A phenylalanine on a loop between two strands was the most distinctive feature of this site on a bacterial TfoX N-terminal domain-containing protein. The starting nanobody gathered side chains from two of its binding loops, CDR2 and CDR3, around that ring. Every structure and every effect on binding described here came from computational prediction, not from a laboratory test.

Target sequence: MATRRETADFILHKLGHPERFSVKAMFGEFALYADGRPVAFICDDQLFVKIMPESAALDRCERGHAYPGSKPYYLVSEDMIGSERELPAILLRMAEVLPLPKARRKKASKG

Starting nanobody: DVQLVESGGGLVQAGGSLRVSCAASGRTSDIDGYGWFRQAPGKEREFVAAIAVVFGLKYYADSVKGRFTISRDSAKNTVYLQMNSLKPEDTAVYYCAADVGGSEGSPSDPEAYDYWGQGTQVTVSS

In silico complex, binder last:
Amino acid sequence: MATRRETADFILHKLGHPERFSVKAMFGEFALYADGRPVAFICDDQLFVKIMPESAALDRCERGHAYPGSKPYYLVSEDMIGSERELPAILLRMAEVLPLPKARRKKASKG
Amino acid sequence: DVQLVESGGGLVQAGGSLRVSCAASGRTSDIDGYGWFRQAPGKEREFVAAIAVVFGLKYYADSVKGRFTISRDSAKNTVYLQMNSLKPEDTAVYYCAADVGGSEGSPSDPEAYDYWGQGTQVTVSS
């Protein structure tokens, strides 16, 4: 499994709000953050959104698994990424109730 | 800095099970993923399994899928590799590795990892 950077960039572009959404590499896939909280991941070029009360508006989505036996996530289709105007707001509402990750020191820059 | 200490290796008969552990200490909040690698005498180090800290996604080499399970206990900063249905070809030194800062590389690439443990020997007799 792997995700192309172009897919992550496309998703970020469609979400808008570049100061509020970001991705971080995760072993050839990407974790998607809203206001610094991990709300989704991009795996095998597909967007998986955490299932929680704040994301329930996505309940019409198919459920996806990163691998057999993993917990389910909302599998958000490419069409829906481009057409669901509420997706950014949904992700931001999820972030409001999620804990911020522990503070970490920045990895020293190269050289 | 991060330190990784493996334990739980030993001698086991083919078909048996063994669990190895990797205890992380130091700046463990900086760790974004863990990997298990192994190296048999005269062979190159090979990927076994990995787990991403965010979302807990797991990755396995084809040779161990269905037999080995990686897991993590975040409270103890410990990663486990449960090895079932062991074969003599699983005999190797098993190394724990940690990725700090997020890697765009495959979990199977040793260069994706910043820190390494000393290894623990697993020997599977026929």
């Amino acid at each position: 499994m792997a995700t192309r950077r172009e897919t992550a960039d496309f998703i970020l572009h469609k979400l808008g709000h570049p100061e509020r959404f970001s991705v971080k590499a995760m072993f050839g896939e990407f974790a998607l953050y809203a206001d610094g909280r991990p709300v989704a991941f991009i795996c095998d070029d597909q967007l998986f959104v955490k299932i929680m009360p704040e994301s329930a508006a996505l309940d019409r989505c198919e459920r996806g698994h990163a691998y057999p036996g993993s917990k389910p996530y909302y599998l958000v289709s490419e069409d829906m990424i481009g057409s669901e105007r509420e997706l950014p707001a949904i992700l931001l509402r999820m972030a409001e109730v999620l804990p911020l990750p522990k503070a970490r020191r920045k990895k020293a820059s190269k050289g | 800095d991060v330190q990784l200490v493996e334990s739980g290796g030993g001698l086991v008969q083919a078909g048996g099970s063994l669990r190895v552990s990797c205890a992380a200490s130091g700046r463990t909040s900086d760790i974004d993923g863990y990997g298990w690698f192994r190296q048999a005498p005269g062979k190159e180090r090979e990927f076994v399994a990995a787990i991403a800290v965010v979302f807990g996604l797991k990755y396995y080499a084809d040779s161990v899928k269905g037999r080995f399970t990686i897991s993590r206990d975040s409270a103890k900063n410990t990663v486990y590799l449960q090895m079932n249905s062991l074969k003599p070809e699983d005999t190797a030194v098993y190394y724990c590795a940690a990725d700090v800062g997020g890697s765009e590389g495959s979990p199977s690439d040793p260069e994706a990892y910043d820190y390494w443990g000393q290894g623990t020997q697993v020997t599977v007799s026929s």

Numbering runs sequentially along each chain and follows no antibody scheme. Replacements always refer to the binder, and the starting nanobody served as the first working design.

Trial 1, Asp32→Asn + Gly101→Leu + Pro107→Ser, was predicted to impair binding. In CDR1, Asp32 had formed salt bridges with the target's Lys24 and Arg104, whereas neutral Asn kept only a hydrogen bond to Lys24. In CDR3, Leu101 found no steady partner and Ser107 still lay against the target's loop phenylalanine, Phe27. Losing the charge was a plausible cause, though it was not tested alone.

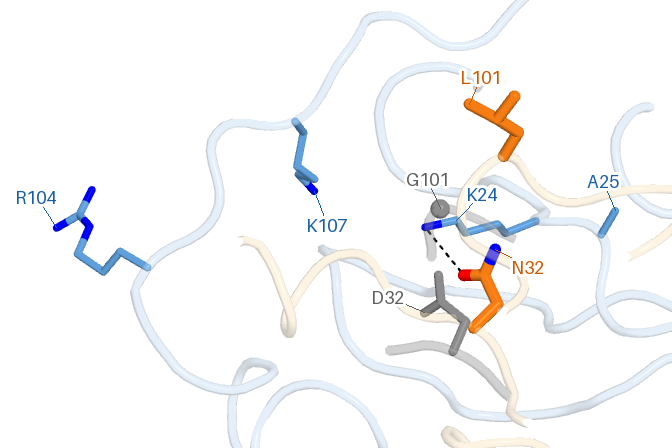
Asp32→Asn and Gly101→Leu near the target's Lys24, Arg104 and Lys107, with old side chains in gray, new ones in orange and target residues in blue. Dashes in these pictures mark polar contacts in a single prediction; the description keeps to bonds found in a majority of the models.

In trial 2, Phe55→Tyr + Leu57→Met scored far below the working design. Phe55 in CDR2 had nestled among the target's Met26, Pro38, Ala40, Phe41, Lys50 and Tyr73, with Leu57 against Phe41, Ala66 and Tyr67. The variant could not be docked with confidence. This largely hydrophobic patch may have disfavored the added hydroxyl, the more flexible methionine, or both.

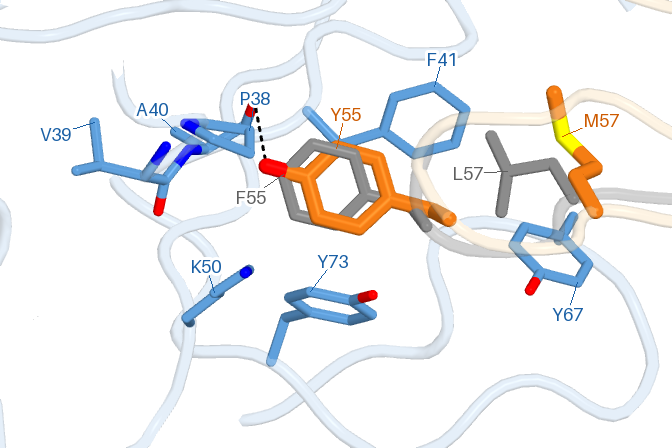
Phe55→Tyr and Leu57→Met beside the target's Pro38, Ala40, Phe41, Tyr67 and Tyr73.

Trial 3 combined Asp30→Trp + Phe55→Trp + Asp99→Ile, and predicted affinity was much lower. The bulkier Trp55 retained only the target's Ala40 and Phe41, suggesting a poor fit. Trp30 engaged nothing steadily, and Ile99 met Phe27 as Asp had. CDR3 also lost its backbone hydrogen bonds to the target's Phe27 and Gly28, gaining one to Ala25.

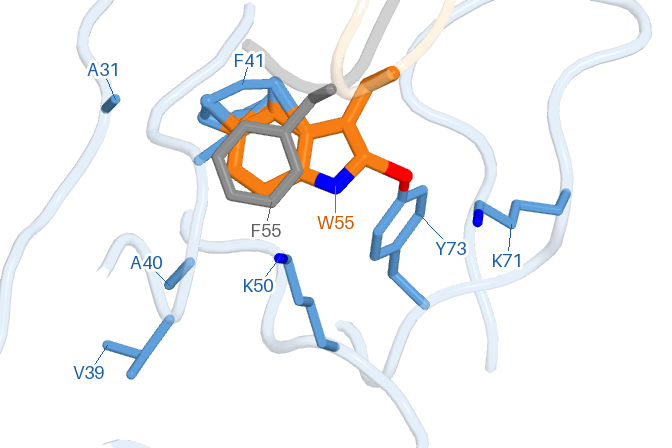
Phe55→Trp near the target's Ala40, Phe41, Lys50 and Tyr73.

Phe55→Leu + Asp99→Gly + Pro107→Trp, in trial 4, was expected to be a far weaker binder. No reliable binding mode emerged. The replacements removed the aromatic ring at 55 and altered two residues that had bordered the target's Phe27, so the blame could not be divided.

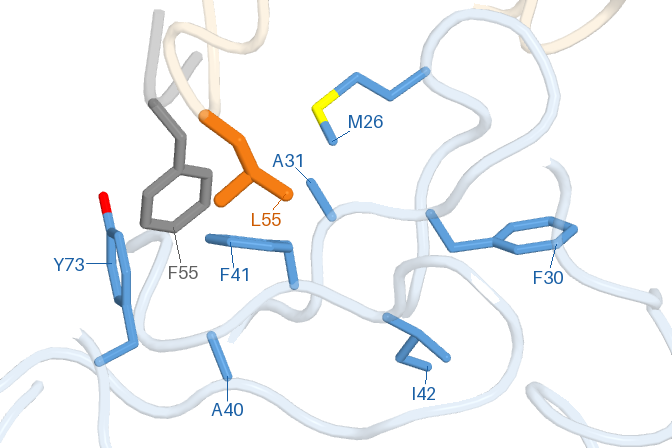
Phe55→Leu, laid onto the earlier design's pose, near the target's Met26, Ala40, Phe41 and Tyr73.

Trial 5 made the single CDR2 replacement Ala52→Thr, which was predicted to improve binding. Like Ala, Thr touched the target's Met26 and Phe27, and its slightly larger side chain may have filled that space more snugly. Elsewhere, the binder's Arg27 no longer sat near the like-charged target Arg105, while Asp32 lost its bridge to Arg104 and Ala50 lost contact with Phe27. Thr52 entered the working design.

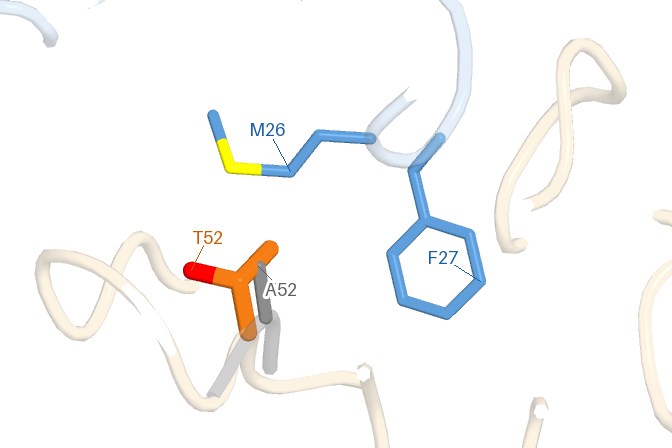
Ala52→Thr beside the target's Met26 and Phe27.

With Lys58→Ile + Glu104→Tyr in trial 6, predicted affinity was lower. Lys58 had rested on the target's Tyr67 and made a backbone hydrogen bond with it, but Ile58 only grazed it, and neighboring CDR2 contacts with Tyr67 disappeared. In CDR3, Tyr104 reached the target's Phe30 but gave up Glu's salt bridge with Arg5. Either loss could have mattered.

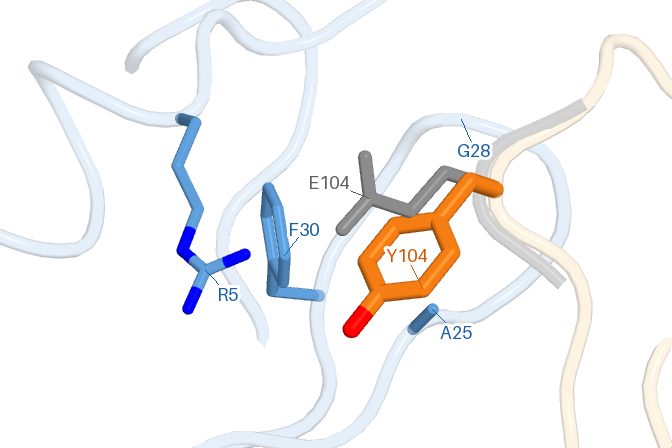
Glu104→Tyr among the target's Arg5, Ala25, Gly28 and Phe30.

Trial 7, Ser29→Leu + Glu104→Tyr, scored far below the working design. Neither Ser nor Leu at 29 held the target steadily. Tyr104 kept only the contact with the target's Ala25, and both it and Gly105 lacked the earlier backbone hydrogen bonds to Gly28. CDR3 appeared to have loosened its hold on the Phe27 loop.

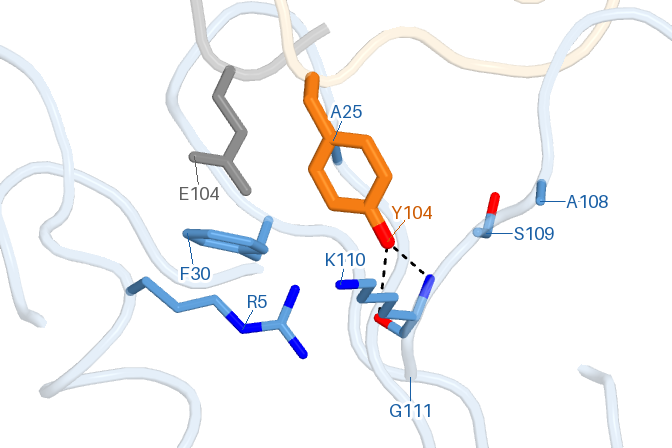
Glu104→Tyr near the target's Arg5, Ala25 and Phe30.

In trial 8, Thr52→Val + Ser103→Val was predicted to impair binding severely. Thr52 had lain against the target's Met26 and Phe27, and Ser103 had bonded backbone to backbone with Phe27, but the variant's placement was uncertain. Val resembles Thr without the hydroxyl, and its branching at 103 might have constrained CDR3. Neither explanation was isolated.

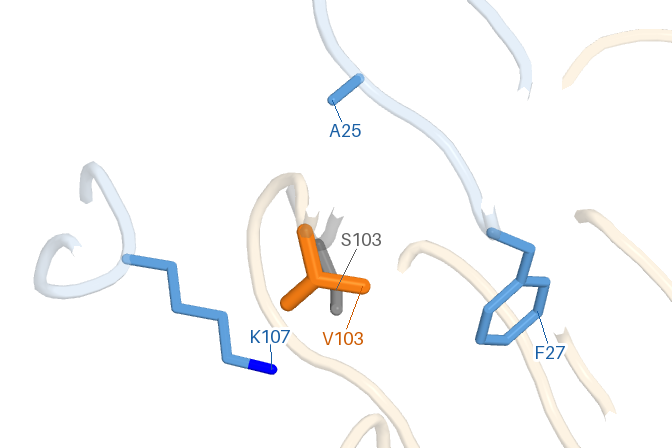
Ser103→Val near the target's Ala25, Phe27 and Lys107.

Asp32→Trp alone, in trial 9, gave a much lower predicted affinity. No dependable complex was obtained. A small acid paired with the target's Lys24 had become a large neutral ring, so lost charge, added bulk or both were probably responsible.

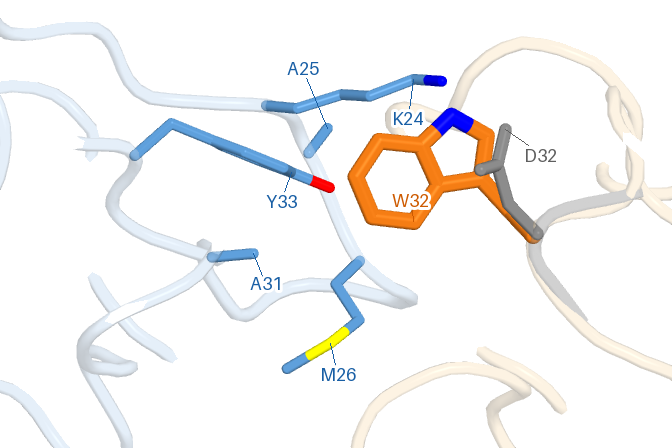
Asp32→Trp, laid onto the earlier design's pose, near the target's Lys24, Met26 and Tyr33.

Trial 10 tested Thr52→Gly, and the variant was expected to be a weaker binder. Gly lost the target's Met26 and scarcely reached Phe27, and the binder's Glu104 lost its backbone bond to Gly28. Together with trial 5, this suggested that position 52 needed enough side chain to fill the space beside Met26 and Phe27.

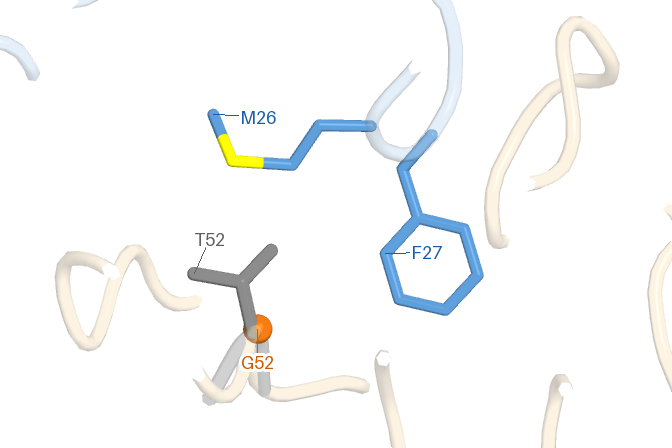
Thr52→Gly beside the target's Met26 and Phe27.

Asp32→Gly + Asp99→Ser scored far below the working design in trial 11. The pair removed the acid facing the target's Lys24 and shortened a side chain bordering Phe27, and the resulting pose was unreliable. Asn, Trp and Gly at 32 had now all appeared in poorer designs, consistent with a need for negative charge.

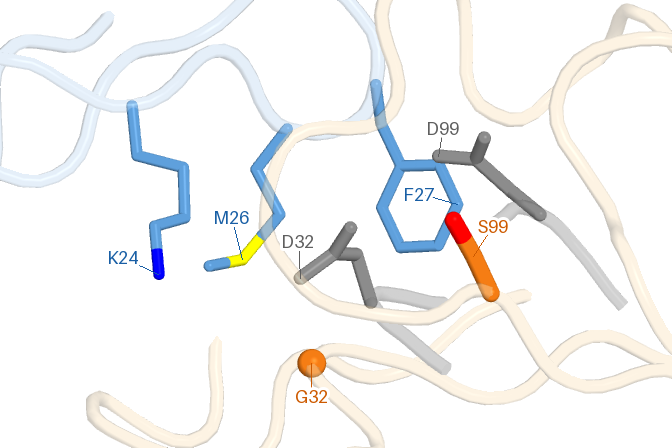
Asp99→Ser and Asp32→Gly near the target's Lys24, Met26 and Phe27.

Trial 12, Glu104→Tyr + Gly105→Arg, was predicted to improve binding. This time Tyr104 replaced the salt bridge to the target's Arg5 with a hydrogen bond, lay against Ala25 and Phe30, and reached the tail from Ser109 to Gly111. The binder's Arg105 preserved the backbone bond to Gly28, while its Ala112 joined the residues around Phe27. Given trials 6 and 7, the tyrosine's value seemed to depend on context, although Arg105 was never tried alone. Both replacements were carried forward.

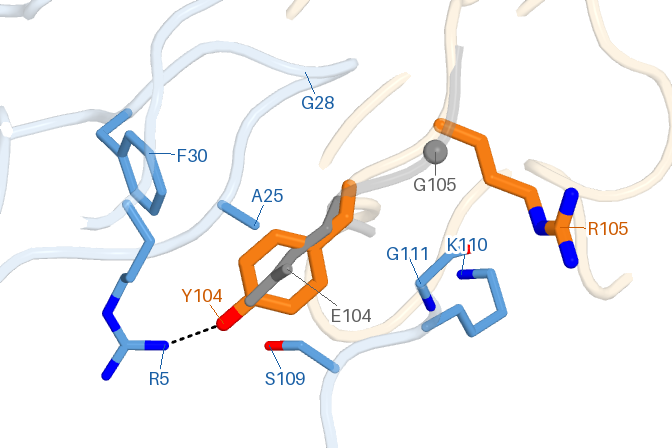
Glu104→Tyr and Gly105→Arg with the target's Arg5, Ala25, Gly28, Phe30 and Ser109 to Gly111.

In trial 13, Lys58→Ile left predicted affinity essentially unchanged. Both side chains rested on the target's Tyr67, so a hydrocarbon surface apparently sufficed without the charge. The working design kept Lys58.

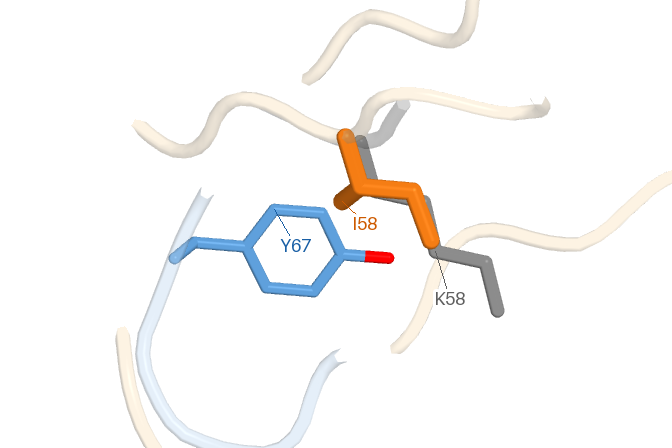
Lys58→Ile beside the target's Tyr67.

Pro107→Phe, in trial 14, was expected to make a weaker binder. The new ring still met the target's Phe27, while the binder's Asp30 lost a salt bridge with the target's Arg104. These contacts offered little explanation, but proline's rigidity may have helped shape CDR3, which would also fit the poorer designs containing Ser or Trp there.

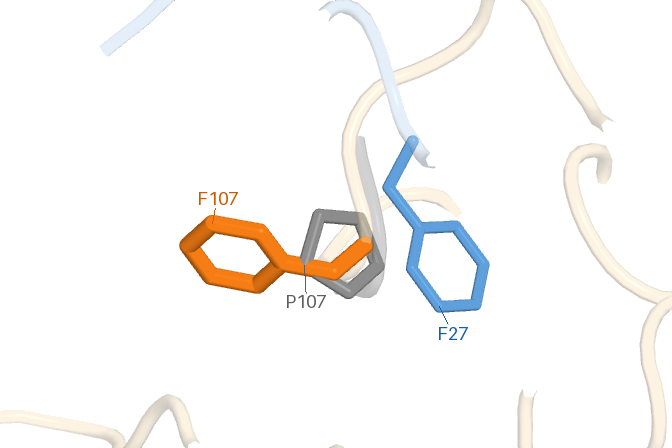
Pro107→Phe beside the target's Phe27.

Trial 15 paired Ser29→Leu + Lys58→Ile and scored about level with the working design. Ser29 by now touched the target's Lys102, and Leu extended that contact to Ala103. Ile58 stayed on Tyr67, but the binder's Tyr104 lost its hydrogen bond to Arg5. Neither replacement was adopted.

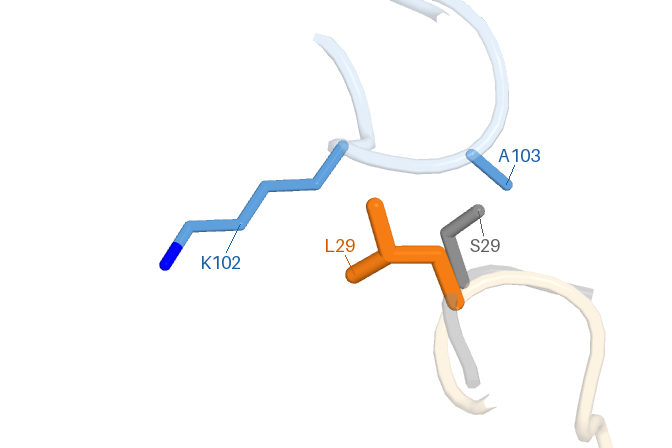
Ser29→Leu near the target's Lys102 and Ala103.

For Ser29→Leu + Gly56→Asp + Asp114→Asn, in trial 16, predicted affinity was higher. Leu29 touched the target's Lys102 as Ser had, Asp56 only brushed Tyr67 as Gly had, and Asn114 gave up a salt bridge with Lys110. The contacts did not account for the gain, and no single replacement could be credited. All three were kept.

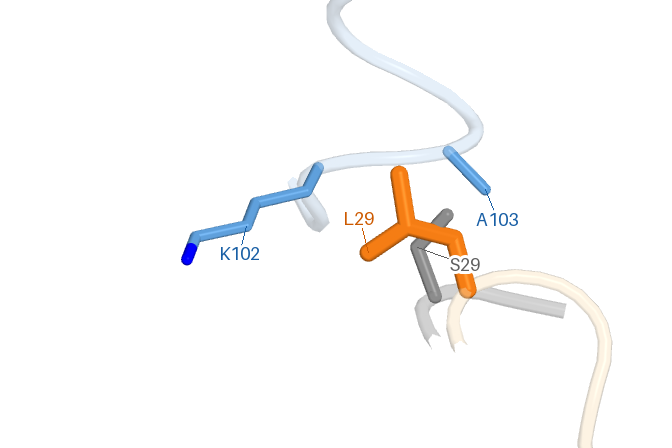
Ser29→Leu alongside the target's Lys102 and Ala103.

That variant was the best design overall, carrying Ser29→Leu + Ala52→Thr + Gly56→Asp + Glu104→Tyr + Gly105→Arg + Asp114→Asn. It was expected to be a far stronger binder than the starting nanobody, and its interface was modelled with confidence.

Final nanobody: DVQLVESGGGLVQAGGSLRVSCAASGRTLDIDGYGWFRQAPGKEREFVAAITVVFDLKYYADSVKGRFTISRDSAKNTVYLQMNSLKPEDTAVYYCAADVGGSYRSPSDPEAYNYWGQGTQVTVSS

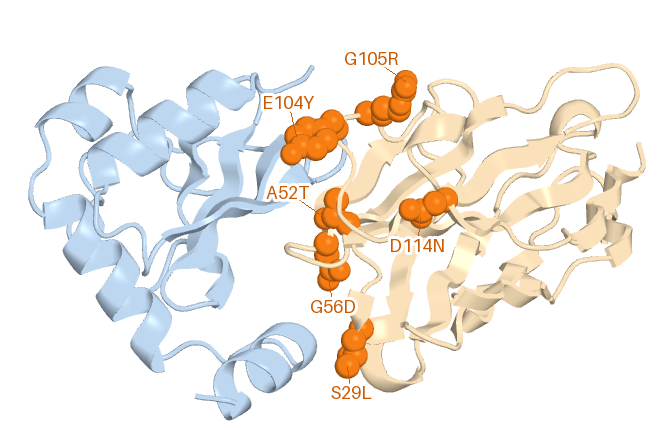
The final complex, with the target in pale blue, the binder in pale orange and side chains that differ from the start as orange spheres.

The predictions favored a binder that enclosed the target's Phe27, here with Thr52, Asp99, Pro107, Ala112 and Tyr113, while CDR3 positions 103 and 105 made backbone hydrogen bonds to the Phe27–Gly28 loop. Thr did better than Ala or Gly at 52, and Pro did better than Phe at 107. They also favored Phe55 against the target's Pro38, Ala40, Phe41 and Tyr73, flanked by hydrophobic Val54 and Leu57, and a small acid at 32 facing Lys24. Tyr104 suited the target's Arg5, Ala25 and Phe30, but was favored only alongside the binder's Arg105. Position 58 accepted Lys or Ile against Tyr67.

The changes to avoid were removing the acid at 32, stripping the side chain from 52 and giving up Pro107. Every design that replaced Phe55 or Asp99 also scored far lower, although those positions were only ever changed in combinations.